# Reading the interface of a minibinder for OrgB

The target is the oxygen-regulated invasion protein OrgB from Rouxiella, possibly a single domain of it: MPKTALFSEKTTAIEGVLIPASSLAQSKRIQSLLQQAQHHAAKIIKQANADAVLLRDSARSAGYQAGLMISIKSVAEYLDNNQSIYQSFCNKAHESVVANLRQALGKPEIFPQLLQEWIAETSPVDAISPLFVLIPETSHREKMGLLSFIQSIWKGAVIIEQHRENRFVVKYGNSLAEFSPEVWIAQQKIDTSFTQQLERDCESLSQQAKQQLLNELSKRLVKT

The starting design is a 63-residue minibinder: MTEEERGKLQAKENNKRFPLLRFAYYDDEGNTEAPDMRDYKLRRMEMEREYEKENPGKSGIRS

Modelled complex:
């Protein structure tokens, strides 16, 4: 009896080749592990892409907000700096006026001219009363010329002494007259109405601009 | 009116006429309505004392 072409009872044919059942089970386990690994890898990649999108959007939003805050701060600093520049200009203008007045009133001919005007207007009537004059120590070179000049316009005795203060003082009887450029300038209401009004206007405009910027930003940022 | 009242009135008038000068009147005690000028009381007394030394009885200055 010819033996039937018996395939091994434990073999199955795949593409005309007999493969043991144990080898087929290993091939199926390997395929299952590869599919599981491919599915797990696809999940990791999908999650990584989703995380990358969220991270990019978060970083973009944070960067935009940070850039807006820097811009707002820069605008506020610009407005404050403009006010400071106007204040500095006003202060320098005031100092220039004071310096010019100090220079004009510091000329050596001013005090003699003031005395001459006063004596001429009041007409010297009493030759008995001596005139006492105090001059600054910084004017000592001018003492002789001043004495000669005052003697030409005052009929009584003239006595000139020096003192440490930067002012001229004249006394006769119980009357006293003072010439002090520094005191006179300090007491003058130097007309700064333009510079004071400019300073107030700049502060008002700066506050208005800051408030308008705050309001506009509140409308736009809250609506996002 | 008193001599003190007349002196103070004259100082007020002079302050209007001569804006670069500041006028004051001292009483016999050396008090004045311009208190920042009181330091000149000692200067006045020194100058008057030196004048009286050099010109006895000629000044008409009250000591």
């Amino acid at each position: 009896m010819p033996k039937t072409a018996l395939f091994s009872e434990k073999t199955t044919a795949i593409e005309g080749v007999l493969i043991p059942a144990s080898s087929l089970a290993q091939s199926k386990r390997i395929q299952s592990l590869l599919q599981q690994a491919q599915h797990h890898a696809a999940k990791i990649i999908k999650q990584a892409n989703a995380d990358a999108v969220l991270l990019r959007d978060s970083a973009r939003s944070a960067g935009y907000q940070a850039g807006l805050m820097i811009s707002i701060k820069s605008v506020a600093e610009y407005l404050d700096n403009n006010q400071s520049i106007y204040q500095s200009f006003c202060n320098k203008a005031h100092e220039s006026v004071v310096a010019n007045l100090r220079q004009a009133l510091g000329k050596p001919e001013i005090f003699p001219q003031l005395l001459q005007e006063w004596i001429a207007e009041t007409s010297p009537v009493d030759a008995i009363s001596p005139l006492f004059v105090l001059i600054p120590e910084t004017s000592h070179r001018e003492k002789m010329g001043l004495l000669s000049f005052i003697q030409s316009i005052w009929k009584g005795a003239v006595i000139i002494e020096q003192h440490r203060e930067n002012r001229f003082v004249v006394k006769y009887g119980n009357s006293l007259a003072e010439f002090s450029p520094e005191v006179w300038i300090a007491q003058q209401k130097i007309d700064t109405s333009f510079t004071q009004q400019l300073e107030r206007d700049c502060e008002s405009l700066s506050q208005q601009a800051k408030q308008q910027l705050l309001n506009e930003l509140s409308k736009r940022l809250v609506k996002t | 009116m008193t001599e003190e009242e007349r002196g103070k009135l004259q100082a007020k008038e002079n302050n209007k006429r001569f804006p670069l000068l500041r006028f004051a009147y001292y009483d016999d005690e050396g008090n004045t309505e311009a208190p920042d000028m009181r330091d000149y009381k000692l200067r006045r007394m020194e100058m008057e004392r030196e004048y009286e030394k050099e010109n006895p009885g000629k000044s008409g200055i009250r000591s």

The site spans a β-sheet and the helices beside it. A binder strand, residues 22 to 25, pairs with the sheet's edge at target Leu176 and Glu178. The preceding loop meets the target helices around Leu114, Trp118 and Trp184, while the binder's second helix crosses the sheet over target Phe132 and Leu134. Every residue numbered above 100 here belongs to the target.

Nothing has been tested at the bench; all structures and effects on binding are a model's predictions. Each trial mutates the template, meaning the best design so far.

## Trial 1: Phe23 to Tyr

Binder Phe23 rests against target Trp118 and Ala177. For Tyr here, the model predicts severely impaired binding. The variant cannot be placed reliably, so there are no new contacts to inspect. Tyr adds only a hydroxyl, which suggests a snug, nonpolar pocket.

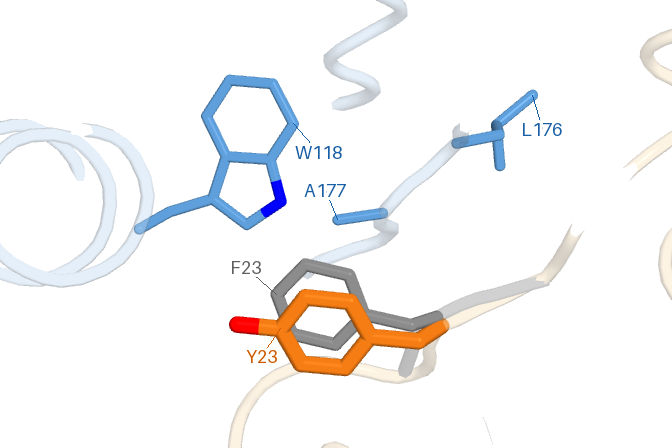
Phe23 to Tyr, with the old side chain gray, the new one orange, and target Trp118, Leu176 and Ala177 blue. These views use one predicted model apiece and draw its polar contacts as dashes; only those that persist from model to model count as bonds in the text.

## Trial 2: Pro19 to Arg, Asp28 to Thr

The Pro19 backbone hydrogen-bonds to target Trp184, and Asp28 to target Asn174. Checked in silico, the pair looks like a major downgrade. No dependable pose emerges. Losing proline's rigidity could loosen the loop, but either mutation may be responsible.

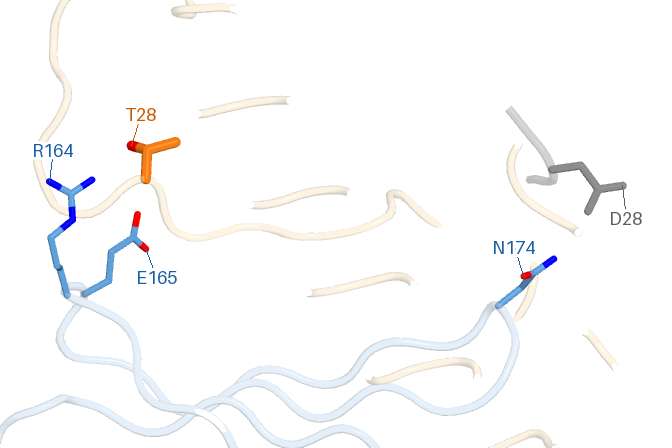
Asp28 to Thr, laid onto the template's pose, near target Arg164, Glu165 and Asn174.

## Trial 3: Tyr51 to Val, Ser59 to Trp

Tyr51 covers target Pro130, Phe132, Ala157 and Ile159, while Ser59 only grazes Pro130. Against the template, the variant is predicted to be about equivalent, and it is not kept. Val51 retains only Ile159, but Trp59 picks up Pro130 and Ala157. The new ring plausibly makes up for the lost one.

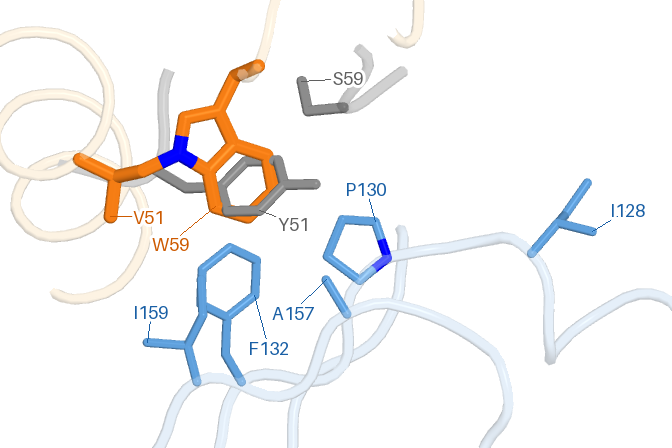
Tyr51 to Val and Ser59 to Trp, with target Ile128, Pro130, Phe132, Ala157 and Ile159.

## Trial 4: Asp39 to Arg, Gly60 to Tyr

Asp39, in the second helix, has no persistent target partner, and Gly60 just brushes target Ile128. The model returns improved binding, and this variant becomes the template.

Arg39 forms a salt bridge with target Glu165, despite the positive Arg167 nearby. Tyr60 lies against target Ile159 and pairs its backbone with Val158 and Ile160, while binder Ser59 gains hydrogen bonds to Gln151 and Val158. A few contacts elsewhere lapse. The charge pairing, the anchored tail or both could explain the gain.

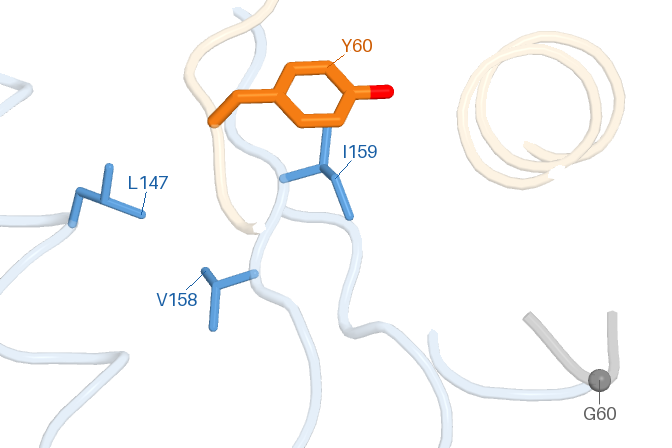
Gly60 to Tyr, with the old binder laid onto the new pose, beside target Leu147, Val158 and Ile159.

## Trial 5: Pro19 to Thr

Pro19, with its backbone bond to target Trp184, now changes alone. In silico, Thr looks like a steep downgrade, with no trustworthy placement of the binder. Thr has a backbone carbonyl to offer too, so proline probably matters because its ring holds the loop in shape.

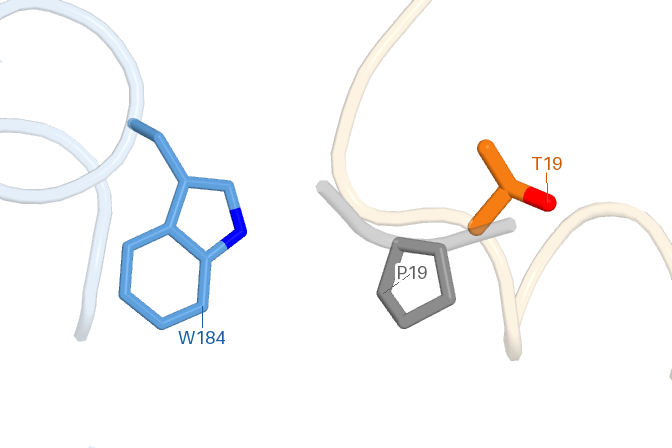
Pro19 to Thr, laid onto the template's pose, next to target Trp184.

## Trial 6: Pro19 to Asn, Leu20 to Gly

Next to Pro19 and its hydrogen bond, Leu20 nestles among target Leu105, Leu114 and Trp184. Relative to the template, the prediction is far worse, and the pose is uncertain. The pair removes both a backbone restraint and a hydrophobic side chain, likely leaving a floppy loop with little grip.

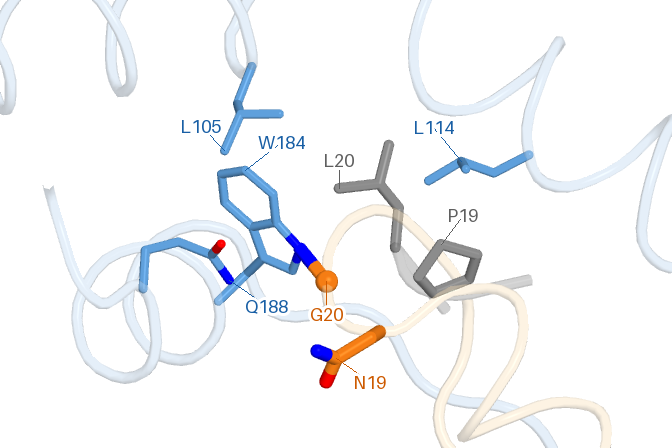
Pro19 to Asn and Leu20 to Gly, with target Leu105, Leu114, Trp184 and Gln188.

## Trial 7: Arg49 to Lys

Arg49 sits in the second helix without a lasting target contact. For Lys, the model reports impaired binding. Lys49 does not engage the target either. Binder Ser59 loses its hold on target Gln151 and Val158 while other contacts appear, so the contacts offer no clear explanation.

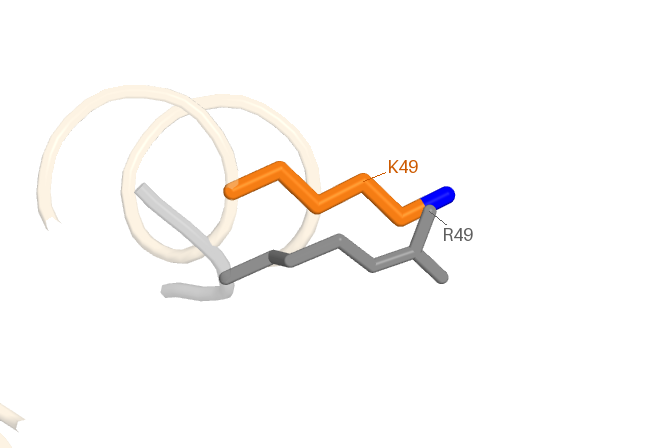
Arg49 to Lys, with the old binder laid onto the new pose and no target residue close enough to draw.

## Trial 8: Phe23 to Pro, Glu48 to Asp

Phe23 contacts target Trp118 and Ala177, and Glu48 leans on target Phe132. On computation, this looks like a serious step down, with no reliable complex. Proline removes the aromatic ring and suits a strand poorly, making it my first suspect, though the shorter Asp48 may contribute.

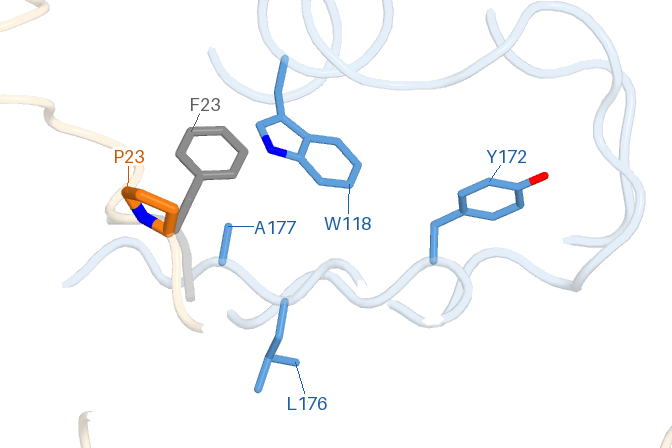
Phe23 to Pro, with target Trp118, Tyr172, Leu176 and Ala177.

## Trial 9: Arg22 to Glu, Tyr60 to Glu

Arg22 holds target Glu178 through both backbone pairing and a salt bridge; Tyr60 runs along target residues 158 to 160. Compared with the template, the variant is predicted to be worse.

Both glutamates keep the backbone bonds, and Glu60 still touches Ile159. Glu22, however, puts a negative charge beside Glu178. Repulsion is a reasonable explanation, although the ring at 60 is also gone and binder Tyr51 slips off target Pro130 and Ala157.

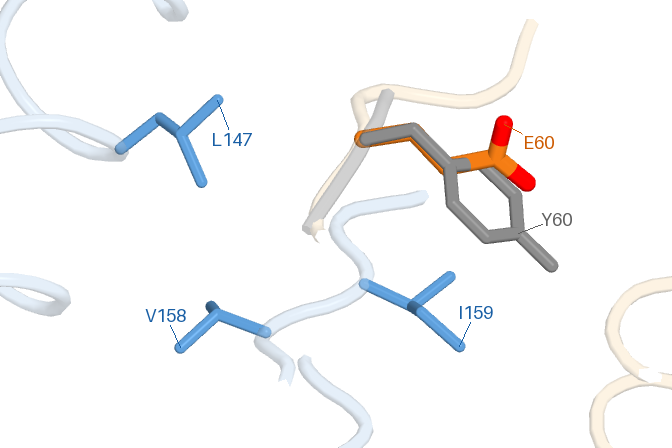
Tyr60 to Glu, beside target Leu147, Val158 and Ile159.

## Trial 10: Arg22 to Ser, Arg44 to Phe, Tyr60 to Leu

Arg22 bridges to target Glu178, and Tyr60 lies along Ile159. Arg44 touches target Lys171 and hydrogen-bonds to Asn174 and the Gly173 backbone. Modelled binding improves, and all three mutations enter the template.

Phe44 settles among target Phe132, Leu134, Val169, Lys171 and Leu176, a largely hydrophobic patch that should suit a ring better than a charged group. Leu60 gives up the backbone pairing and moves onto target Pro130 and Phe132. Ser22 keeps only the backbone bond to Glu178, which gains a salt bridge from binder Arg39. Burying the patch is an attractive explanation, but Phe44 is not tested alone.

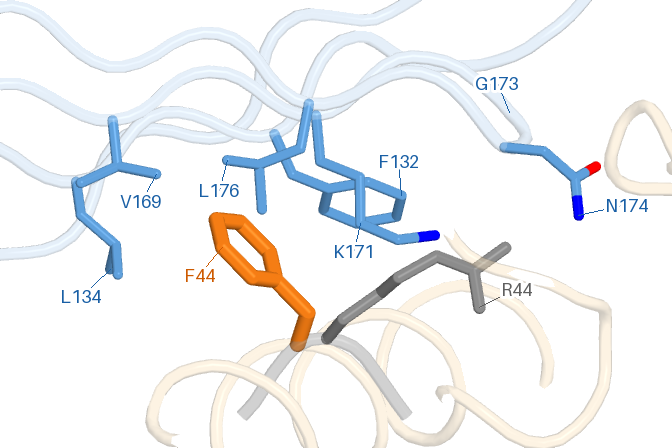
Arg44 to Phe, among target Phe132, Leu134, Val169, Lys171, Gly173, Asn174 and Leu176.

## Trial 11: Tyr26 to Trp, Asp27 to Glu

Tyr26 lies against target Lys171 and Leu176 and bonds through its backbone to Asn174, which Asp27 only skims. Checked in silico, the pair looks like a downgrade. Trp26 keeps similar partners, but Glu27 finds none, and binder Asp28 loses its hydrogen bond to Asn174. The larger side chains may unsettle this loop.

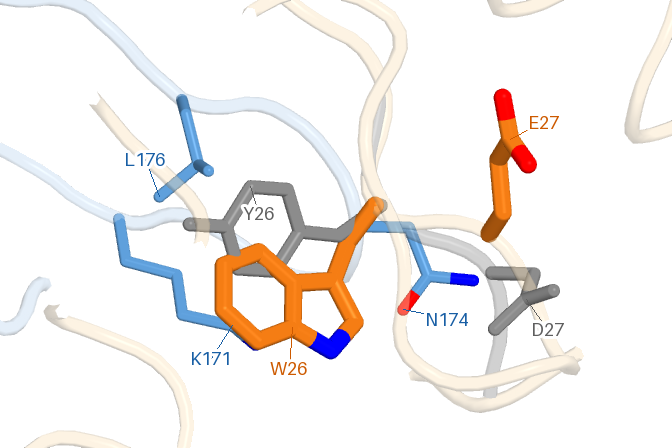
Tyr26 to Trp and Asp27 to Glu, with target Lys171, Asn174 and Leu176.

## Trial 12: Leu20 to Gln

Leu20 sits in the cluster of target Leu105, Leu114 and Trp184. Against the template, Gln is computed to be worse. It still reaches Leu114 and Trp184 but loses Leu105. A polar amide is probably a poor exchange for a branched hydrocarbon in such greasy surroundings.

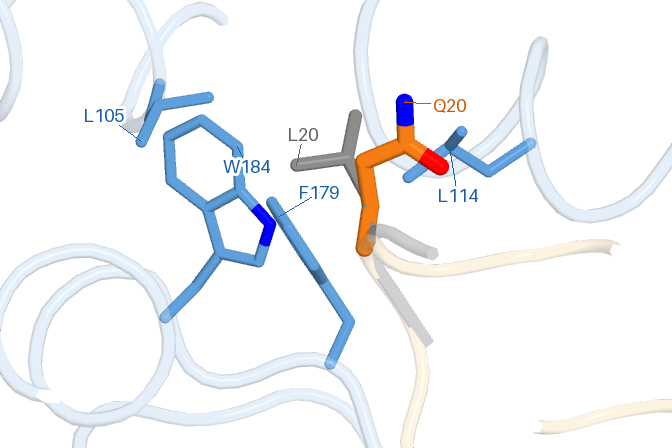
Leu20 to Gln, with target Leu105, Leu114, Phe179 and Trp184.

## Trial 13: Phe23 to Ala, Ala24 to Val

Phe23 fills the space by target Trp118 and Ala177, and Ala24 pairs its backbone with target Leu176. The model predicts greatly impaired binding. Val24 preserves the pairing and adds side-chain contact with Leu176, whereas Ala23 scarcely reaches its neighbours. Binder Phe18 also leaves Trp118, so uncovering that tryptophan is the likely cost.

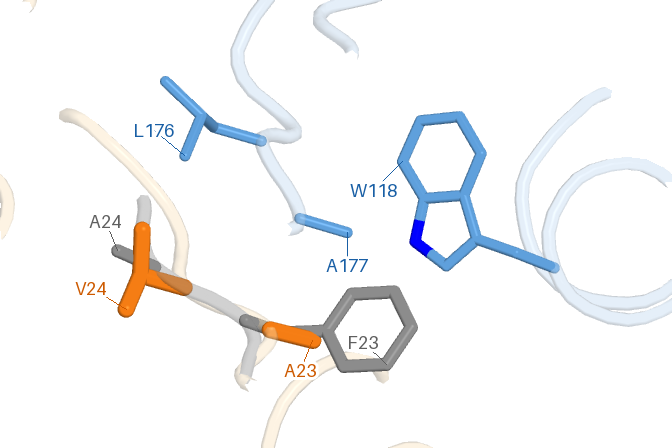
Phe23 to Ala and Ala24 to Val, with target Trp118, Leu176 and Ala177.

## Trial 14: Leu20 to Pro, Phe23 to Leu, Arg43 to Met

Leu20 and Phe23 occupy their hydrophobic sites by target Leu114 and Trp118. Arg43 touches target Leu134, bridges to Glu161 and bonds to the Gln162 backbone. In silico, the combination looks like a large downgrade.

Pro20 has no stable contact, and binder Pro19 loses its bond to Trp184. Leu23 keeps only Trp118, while Met43 touches Leu134 and His163 without the polar bonds. All three sites lose something, so I cannot apportion the damage.

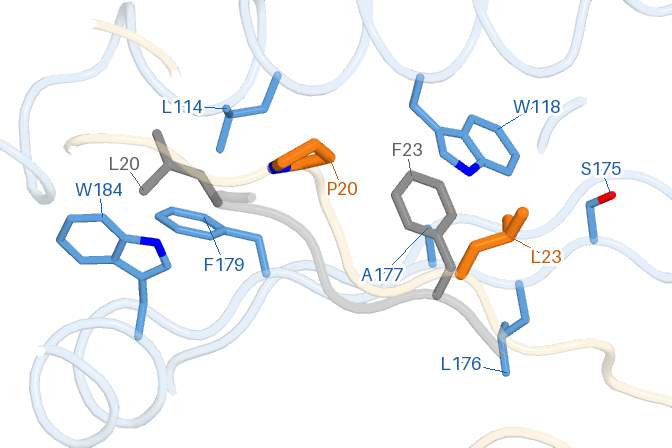
Leu20 to Pro and Phe23 to Leu, with target residues including Leu114, Trp118, Ala177 and Trp184.

## Trial 15: Phe18 to Tyr, Asp27 to Glu

Phe18 lies across target Glu117, Trp118 and Glu121, and Asp27 lightly touches Asn174. The prediction is worse than for the template. Tyr18 keeps its neighbours and adds a hydrogen bond to Glu121, while Glu27 again has no steady partner. The new bond may not repay stripping water from the hydroxyl, or the cost may come from Glu27, shared with trial 11.

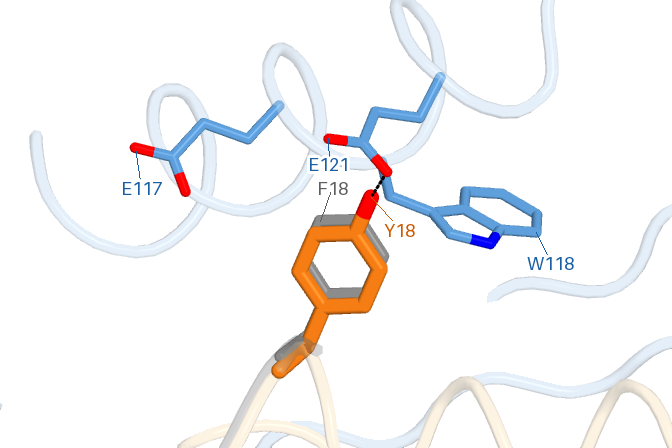
Phe18 to Tyr, against target Glu117, Trp118 and Glu121.

## Trial 16: Pro19 to Phe, Met47 to His, Glu48 to Gly

Pro19 bonds to target Trp184, Met47 covers Phe132, Leu134 and Glu161, and Glu48 touches Phe132 and bridges to Lys171. The model's output is sharply impaired binding, without a credible pose. Losing Pro19 might suffice, judging by trial 5, but a polar His on the sheet and a helix-weakening Gly could add to it.

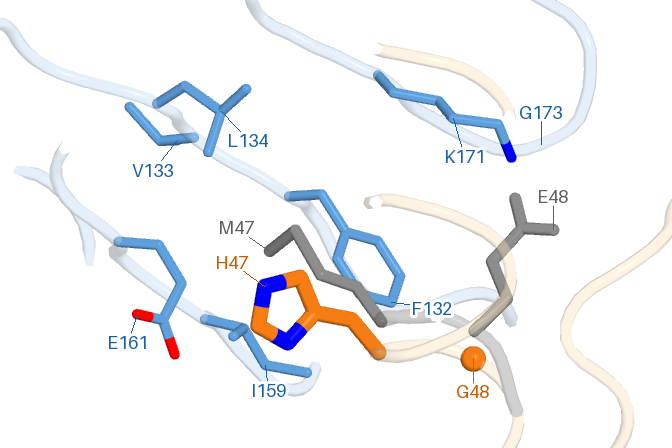
Met47 to His and Glu48 to Gly, with target residues including Phe132, Leu134, Glu161 and Lys171.

## Trial 17: Ser22 to Arg

Ser22 meets target Glu178 through its backbone alone. Checked in silico, restoring Arg looks like an upgrade, and it is kept. The salt bridge to Glu178 returns and is the likely reason, although contacts shift elsewhere: binder Phe18 gains Thr122, Met47 gains Ile159, and some bonds to Asn174 lapse. This suggests that trial 10 improves despite Ser22, through Phe44, Leu60 or both.

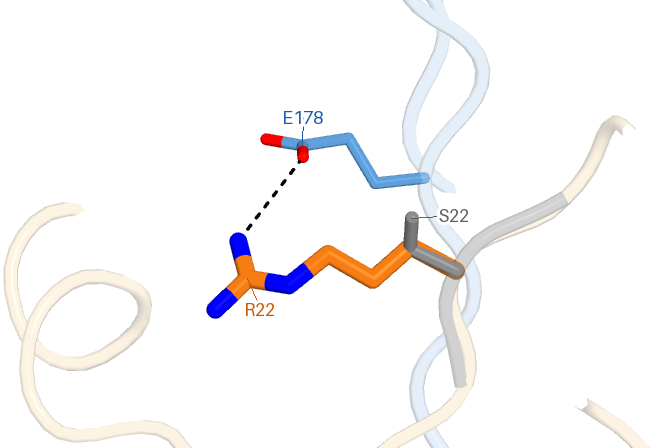
Ser22 to Arg, beside target Glu178.

## The resulting design

The best design is that of trial 17, predicted to bind far better than the start. It carries Asp39 to Arg, Arg44 to Phe and Gly60 to Leu.

Its sequence is: MTEEERGKLQAKENNKRFPLLRFAYYDDEGNTEAPDMRRYKLRFMEMEREYEKENPGKSLIRS

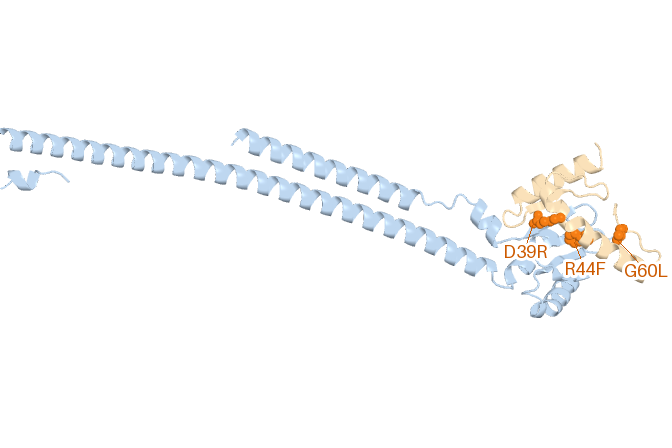
The final complex, with the target pale blue, the binder pale orange, and side chains that differ from the start as orange spheres.

## What this target wants from a binder

Against the target helices, the predictions favor a rigid, hydrophobic anchor: Pro19 to shape the loop, Leu20 among Leu105, Leu114 and Trp184, and Phe23 on Trp118, with Phe18 alongside. Every variant lacking Pro19 or Phe23 fares far worse, even when the only change is an added hydroxyl.

Along the sheet's edge, they favor backbone pairing at binder positions 22, 24 and 26, and positive side chains facing the target's glutamates. Arg22 opposite Glu178 has direct support; Arg39 by Glu165 and Arg43 by Glu161 are supported only by combined mutations.

Over the sheet's face, the preferred design spreads Phe44, Met47, Tyr51 and Leu60 around target Phe132, suggesting a need for bulky, mostly nonpolar cover, though their individual shares are unresolved.

The predictions argue against polar or smaller replacements in the anchor, proline at 20 or 23, and an acid facing Glu178. Even conservative mutations deserve caution, since Arg49 to Lys lowers predicted binding from a position with no steady target contact.